# Tuning a minibinder against the methylaspartate mutase sigma subunit

A leucine sticks out from a helix in the middle of this binding site, offering a greasy side chain to anything that lands there. A valine, a histidine and an arginine share its helix, and several loops border it. The target is the sigma subunit of methylaspartate mutase from Actinomycetes, and its partner here was a 67-residue minibinder. Nothing was tested at the bench: all structures and all effects on binding are a model's predictions.

Target sequence: MTGTTGSGRGVLVLGVTASDAHSVANQLIAHRLRAEGYTVHNLGACTSIEEFARAVREHPETLAVVVGSLNGHAYDDLRPLPAARAAGELACPVVLGGNLSVGSHKDGGTEDRLRALGVDHVLTGLGDLVPLLHELERRAAAARAPRAG

Starting binder: SMNFASPEALKAYIESLYPRVDELNAMLGEAEEEGASPERIQEIESRLERVVALNMALLDQQKAEAQ

The two are predicted to dock like this:
């Protein structure tokens, strides 16, 4: 099967944060992204920042890392992110989604704190994921092949 | 497989399921944080699994019909 006819939409690394064992939505997201034509390396539940970074190192063409967090501990699980980014281990966009309002999220400042750690995009729902990835494709294409214009 | 009037109707139905998944995920996380009974948690999980399974099956149907 020639799948996407060789032109593929890009490579994604997908997982759920280190303290989070929820896998049901993760399976749907992987399935949907593959149906959209992406190559998805799904690391699954309980994935550390180090594991995300290793996957990106193994696939340097990775368009984005898509991270889910459903248990309300996204900030704590993502605390290693600034160091990984500073070391150049996670240079691509980091997209975070899931249920960010559980637990410590209730003060309304959580998105700002996540962005301060190095999260580039915080999703409000699953319906926003593919449109965002299409935008990131356009940005990546522009960065690789500057156009006259 | 379900019957839809058009590829657009199938796509719209698939897309309508994403907010339901979001809502069930939020309910599950809140129930776990509040220490809800195992029976309550399993009820939410079962509903989530059914919606996800339907969503995945519809994505497969969309792919098959596009070929």
């Amino acid at each position: 099967m020639t799948g996407t006819t060789g032109s593929g939409r890009g490579v994604l690394v997908l997982g759920v944060t280190a303290s989070d064992a929820h896998s049901v939505a993760n399976q749907l997201i992987a399935h949907r992204l593959r149906a959209e034509g992406y190559t998805v390396h799904n690391l699954g539940a309980c994935t550390s920042i180090e594991e995300f970074a290793r996957a990106v190192r193994e696939h340097p063409e990775t368009l984005a890392v898509v991270v889910g967090s459903l248990n309300g501990h996204a900030y704590d699980d993502l605390r290693p992110l600034p160091a990984a980014r500073a070391a150049g281990e996670l240079a691509c966009p980091v997209v975070l989604g899931g249920n960010l309002s559980v637990g410590s999220h209730k003060d309304g400042g959580t998105e700002d704190r996540l962005r301060a750690l190095g999260v580039d995009h915080v999703l409000t729902g699953l319906g926003d994921l593919v449109p965002l990835l299409h935008e990131l494709e356009r940005r990546a294409a522009a960065a690789r092949a500057p156009r006259a214009g | 497989s379900m019957n839809f009037a058009s590829p657009e109707a199938l796509k719209a139905y698939i897309e309508s399921l994403y907010p339901r998944v979001d809502e069930l995920n939020a309910m599950l996380g809140e129930a776990e944080e509040e220490g809800a009974s195992p029976e309550r948690i399993q009820e939410i999980e079962s509903r989530l699994e059914r919606v996800v399974a339907l969503n995945m099956a519809l994505l497969d149907q969309q792919k098959a019909e596009a070929q």

In the starting model, two binder helices lay across that leucine, the target's Leu28. On the first, Tyr18, Val21 and Asp22 gathered around the target's Leu126, while Glu32 and Glu33 reached its loops. The second ran along the target's Val24, Leu28, His31 and Arg32. Each mutant was built from and compared with the reference, meaning the best design up to that point.

## N55L and Q67T

The first mutant combined N55L with Q67T, and its predicted binding was far weaker. The binder's Asn55, on the second helix, had rested against the target's Leu28, and the new leucine did too. Position 67, at the binder's tail, had no lasting contact in either form. Pairing two leucines sounds attractive, but the branched side chain may have been awkward to fit here. The contacts did not show a cause, and the two changes were not tested apart.

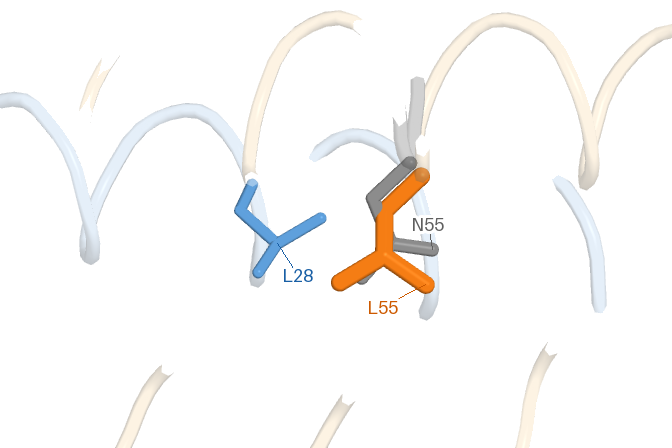
N55L beside the target's Leu28, with the old side chain in gray, the new one in orange and target residues in blue. Dashes in these pictures mark polar contacts in a single prediction; only those that persist from model to model count as bonds in the text.

## E30L, E33R and L59G

Together, E30L, E33R and L59G ranked far lower, and the binder could no longer be placed reliably. In the reference, its Glu30 had grazed the target's Val102, Glu33 had leaned on that same valine, and Leu59 had covered His31 and Arg32. Glycine offers no side chain and tends to loosen a helix, which makes L59G a plausible suspect, though losing both glutamates could also have mattered.

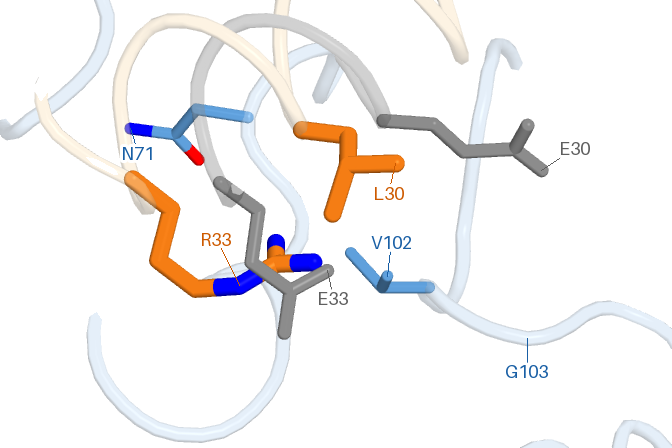
E33R and E30L, shown with the target's Asn71, Val102 and Gly103.

## M56I

M56I left predicted binding essentially unchanged. The binder's Met56 had touched the target's Leu28 and His31, also making a backbone hydrogen bond with the histidine. Isoleucine lacked that bond but still met both residues, suggesting that hydrophobic cover was the main job at this position. The reference kept its methionine.

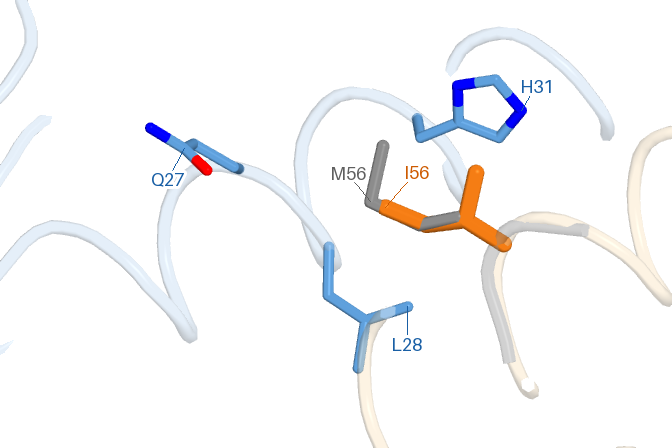
M56I with the target's Gln27, Leu28 and His31.

## E33D

With E33D, the design ranked about level with the reference. Aspartate carries the same charge as glutamate but is one carbon shorter, and it gave up the contact with the target's Val102 for a faint brush with Ser104. That valine contact was apparently dispensable. The change was not kept.

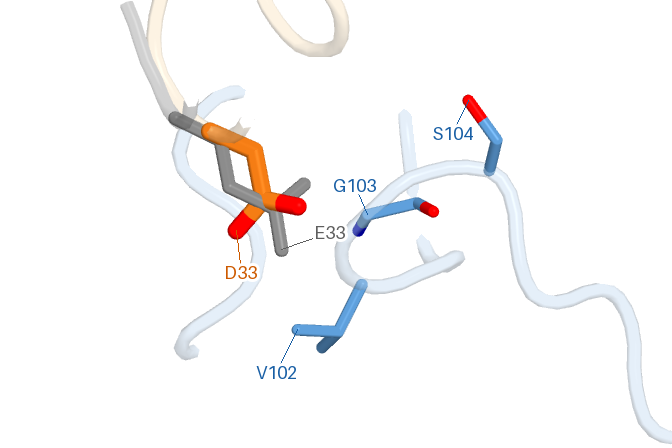
E33D near the target's Val102, Gly103 and Ser104.

## N55D

On its own, N55D was expected to reduce affinity. The binder's new aspartate still lay against the target's Leu28, while farther off its Tyr18 lost touch with the target's Gly127. Asparagine and aspartate are nearly the same size, so the likely problem was charge: a carboxylate pays heavily for shedding water beside a leucine.

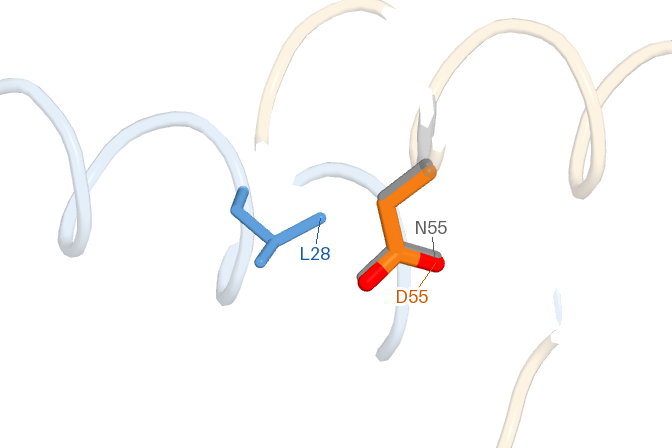
N55D next to the target's Leu28.

## Y18G, E32L and V52I

Predicted binding fell sharply when Y18G, E32L and V52I were combined, and no dependable bound structure emerged. The binder's Tyr18 had hydrogen-bonded to the target's Arg32 and nestled against Arg32, Leu126 and Gly127. Its Glu32 had hydrogen-bonded to the target's His22, and Val52 had sat on Val24 and Leu28. Neither glycine nor leucine can supply those side-chain bonds, and isoleucine adds bulk at the center. Any of the three could have contributed.

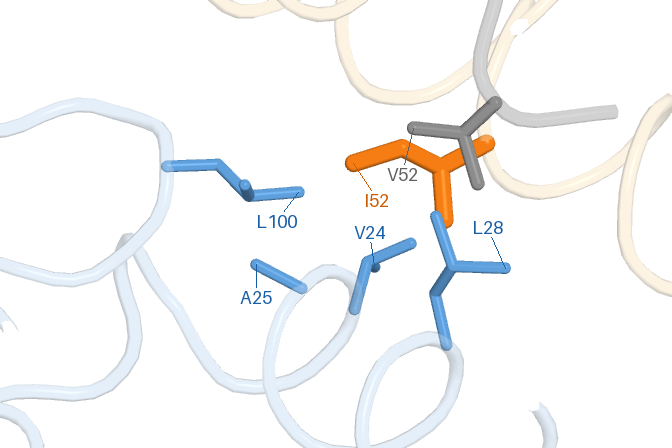
V52I among the target's Val24, Ala25, Leu28 and Leu100.

## E49Q and K63A

The pairing of E49Q and K63A was expected to enhance affinity. On the binder's second helix, glutamine met the target's Val24 just as glutamate had, while position 63 had no regular partner before or after. A neutral amide may be more comfortable than a charge beside valine, and alanine favors helices, but the unchanged contacts could not say which change mattered. This mutant became the reference.

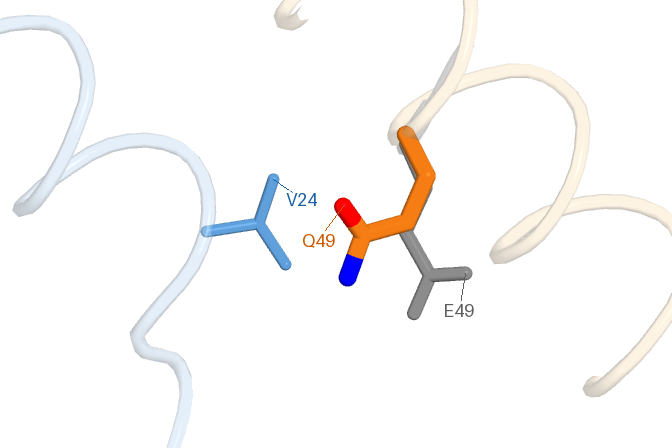
E49Q beside the target's Val24.

## K11S

Predicted binding was about the same after K11S. Neither lysine nor serine at this spot on the binder's first helix held on to the target. A salt bridge did appear between the binder's Glu15 and the target's Arg32, but it brought no clear benefit, perhaps because exposed charges are already well served by water. Lys11 stayed.

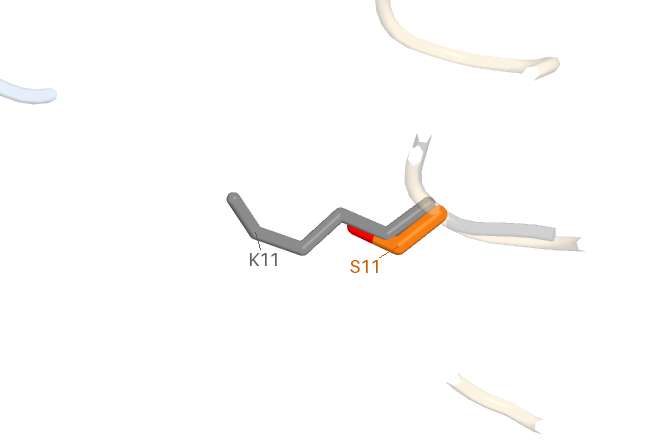
K11S, with no target residue near enough to be drawn.

## E33Y

The single change E33Y ranked higher. Where the binder's glutamate had touched only the target's Val102, tyrosine reached Gly103 as well. A flat ring can lie against the exposed backbone of a glycine, and this broader cover of the loop may explain the gain. Tyr33 joined Gln49 and Ala63 in the new reference.

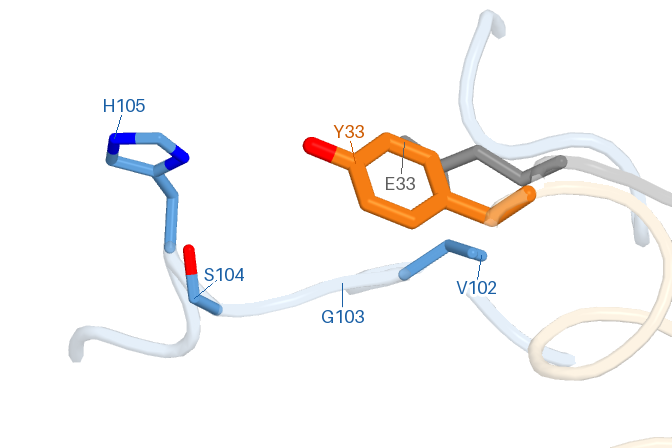
E33Y along the target's Val102, Gly103, Ser104 and His105.

## V21K and N25Q

A mutant carrying V21K and N25Q was expected to hurt binding badly, and its position on the target became uncertain. The binder's Val21 had been tucked between the target's Leu28 and Leu126, with Asn25 against Leu70. Lysine would bring a long, charged side chain into that oily space, which seems the likelier difficulty, although the longer glutamine was never tried alone.

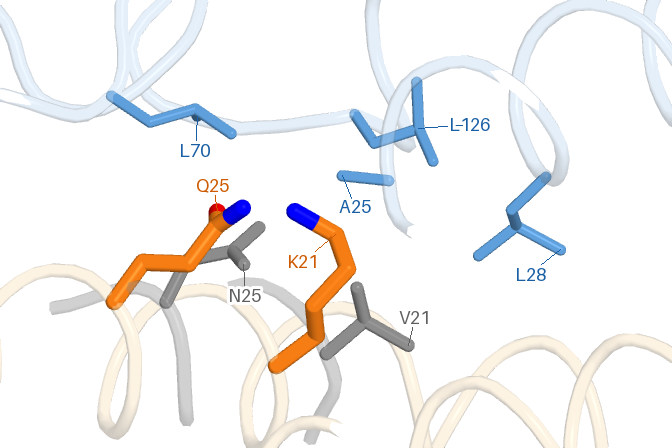
V21K and N25Q with the target's Ala25, Leu28, Leu70 and Leu126.

## Y18H, N25D and D60E

Y18H, N25D and D60E together also ranked far below the reference, with no trustworthy placement of the binder. Histidine has less reach than the tyrosine that had bonded to the target's Arg32. Aspartate would put a charge beside the target's Leu70, and glutamate would lengthen the binder's Asp60, which had hydrogen-bonded to the target's His31. These modest swaps touched separate parts of the interface, and their effects could not be untangled.

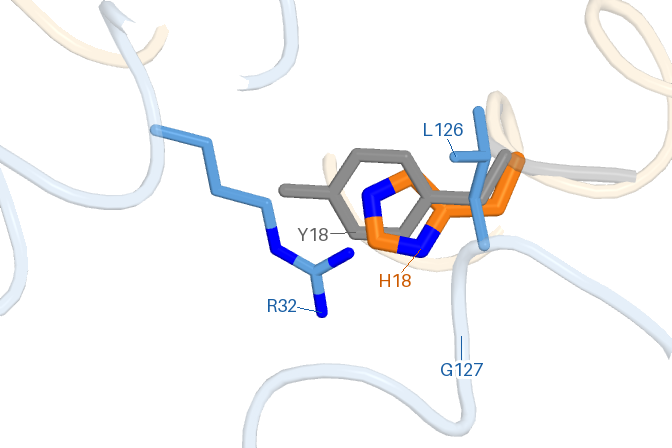
Y18H, with the mutant laid onto the earlier design's pose, near the target's Arg32, Leu126 and Gly127.

## E30K

Reversing a charge with E30K weakened predicted binding. Although it had started out on the fringe, the binder's Glu30 by now accepted a hydrogen bond from the backbone of the target's Gly103 and formed a salt bridge with Lys106. Lysine did neither, and only skimmed Asn99 and Val102. A backbone NH and a positive side chain both suit a carboxylate, which probably explains the preference for glutamate.

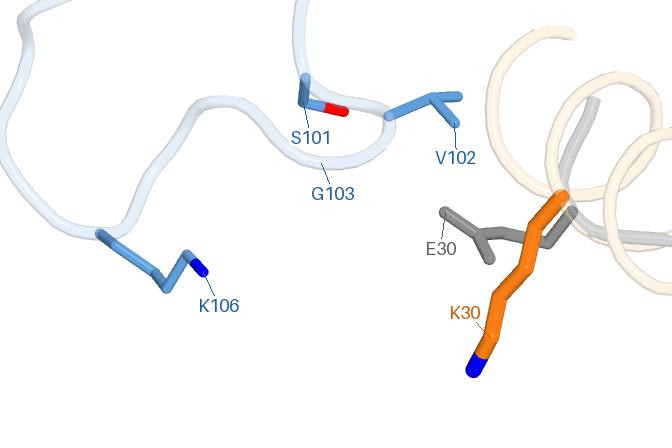
E30K with the target's Ser101, Val102, Gly103 and Lys106.

## Y33E, N55A and Q62E

Predicted binding improved with Y33E, N55A and Q62E. Back as glutamate, the binder's position 33 kept the target's Val102 but let go of Gly103. Ala55 still touched the target's Leu28, which the binder's Tyr18 now reached too, and position 62 remained without a steady partner.

Alanine is small, nonpolar and at home in a helix, so it may have let the binder settle around that leucine. This would fit the poorer showing of the mutants with bulkier leucine or charged aspartate at 55, but N55A was not isolated. All three changes passed into the reference.

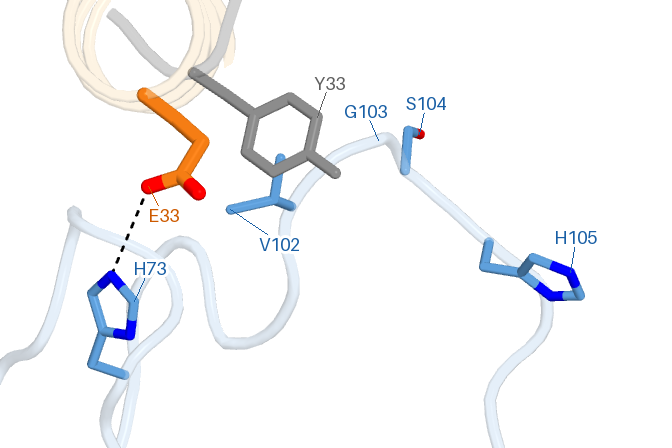
Y33E near the target's His73, Val102, Gly103, Ser104 and His105.

## Y18F, N25Y and V52Q

Combining Y18F, N25Y and V52Q greatly reduced predicted binding and left the binding mode unresolved. Phenylalanine keeps the ring of the binder's Tyr18 but lacks a hydroxyl to offer the target's Arg32. Tyrosine at 25 would need much more room beside the target's Leu70, and glutamine at 52 would set a polar group on Val24 and Leu28. With so much altered, the value of the hydroxyl itself stayed unknown.

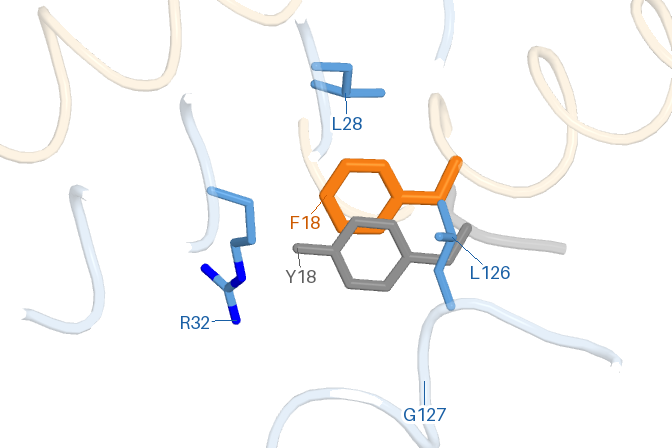
Y18F with the target's Leu28, Arg32, Leu126 and Gly127.

## D60S

D60S alone was expected to reduce affinity substantially. The binder's serine still hydrogen-bonded to the target's His31, so simply having a bond there was not enough. Aspartate's charge or geometry may make it a better partner for histidine. The binder's distant Glu30 also lost its bond to the target's Gly103 backbone, hinting at a wider shift in the fit.

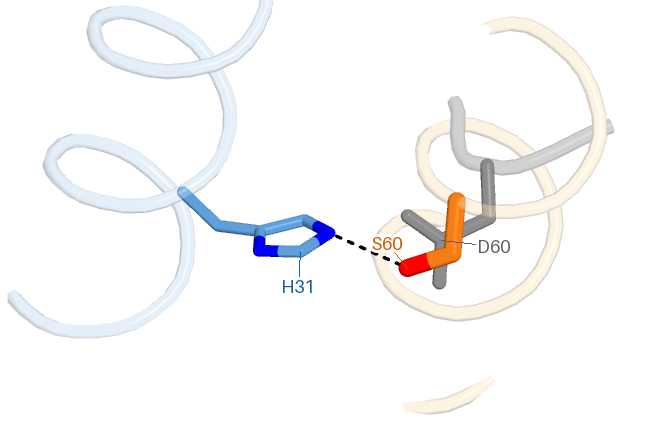
D60S beside the target's His31.

## P19D, E23R and M27E

The mutant with P19D, E23R and M27E ranked much lower. None of these positions on the binder's first helix kept up a contact with the target, before or after. Yet the binder's Val21 came away from the target's Leu28, and Glu30 lost its bond to Gly103. The changes may have altered the shape or seating of the helix, though the contacts did not reveal how.

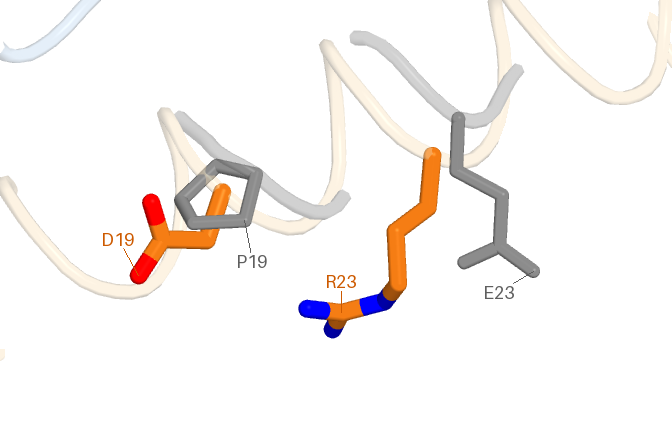
P19D and E23R, with no target residue close enough to appear.

## The resulting design

The best design overall was the reference produced by Y33E, N55A and Q62E. It ranked far above the start and had a confidently predicted interface. With position 33 back at glutamate, its net changes were E49Q, N55A, Q62E and K63A.

Final binder: SMNFASPEALKAYIESLYPRVDELNAMLGEAEEEGASPERIQEIESRLQRVVALAMALLDQEAAEAQ

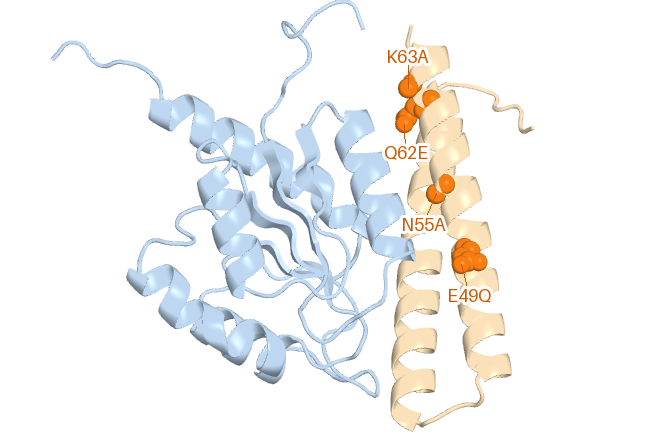
The whole final complex, with the target in pale blue, the binder in pale orange and side chains that differ from the start as orange spheres.

## What this target wants

The predictions favor a snug, nonpolar center over the target's Val24, Leu28 and Leu126. The binder supplied it with Val21, Leu48, Val52, a small alanine at 55, and methionine at 56, where isoleucine did about as well. Leu59 extended the cover to the target's His31 and Arg32, and neutral Gln49 bordered Val24.

Around that center, the favored binder had Tyr18 reaching the target's Arg32, Asp22 bonding to the backbone of Leu126, Asn25 against Leu70, and Glu32 bonding to His22. Support for these is indirect, since they were changed only in groups or not at all. The predictions speak more directly for aspartate at 60, facing the target's His31, and glutamate at 30, facing the Gly103 backbone. Position 33 was more forgiving: either acid served, and tyrosine was expected to help when tried alone.

They argue against a charge at binder position 55, lysine at 30 and serine at 60, and more tentatively against extra bulk or polarity in the center and glycine in place of large contact residues. Even positions that never touch the target deserve care, because changing several on the first helix was enough to weaken predicted binding greatly.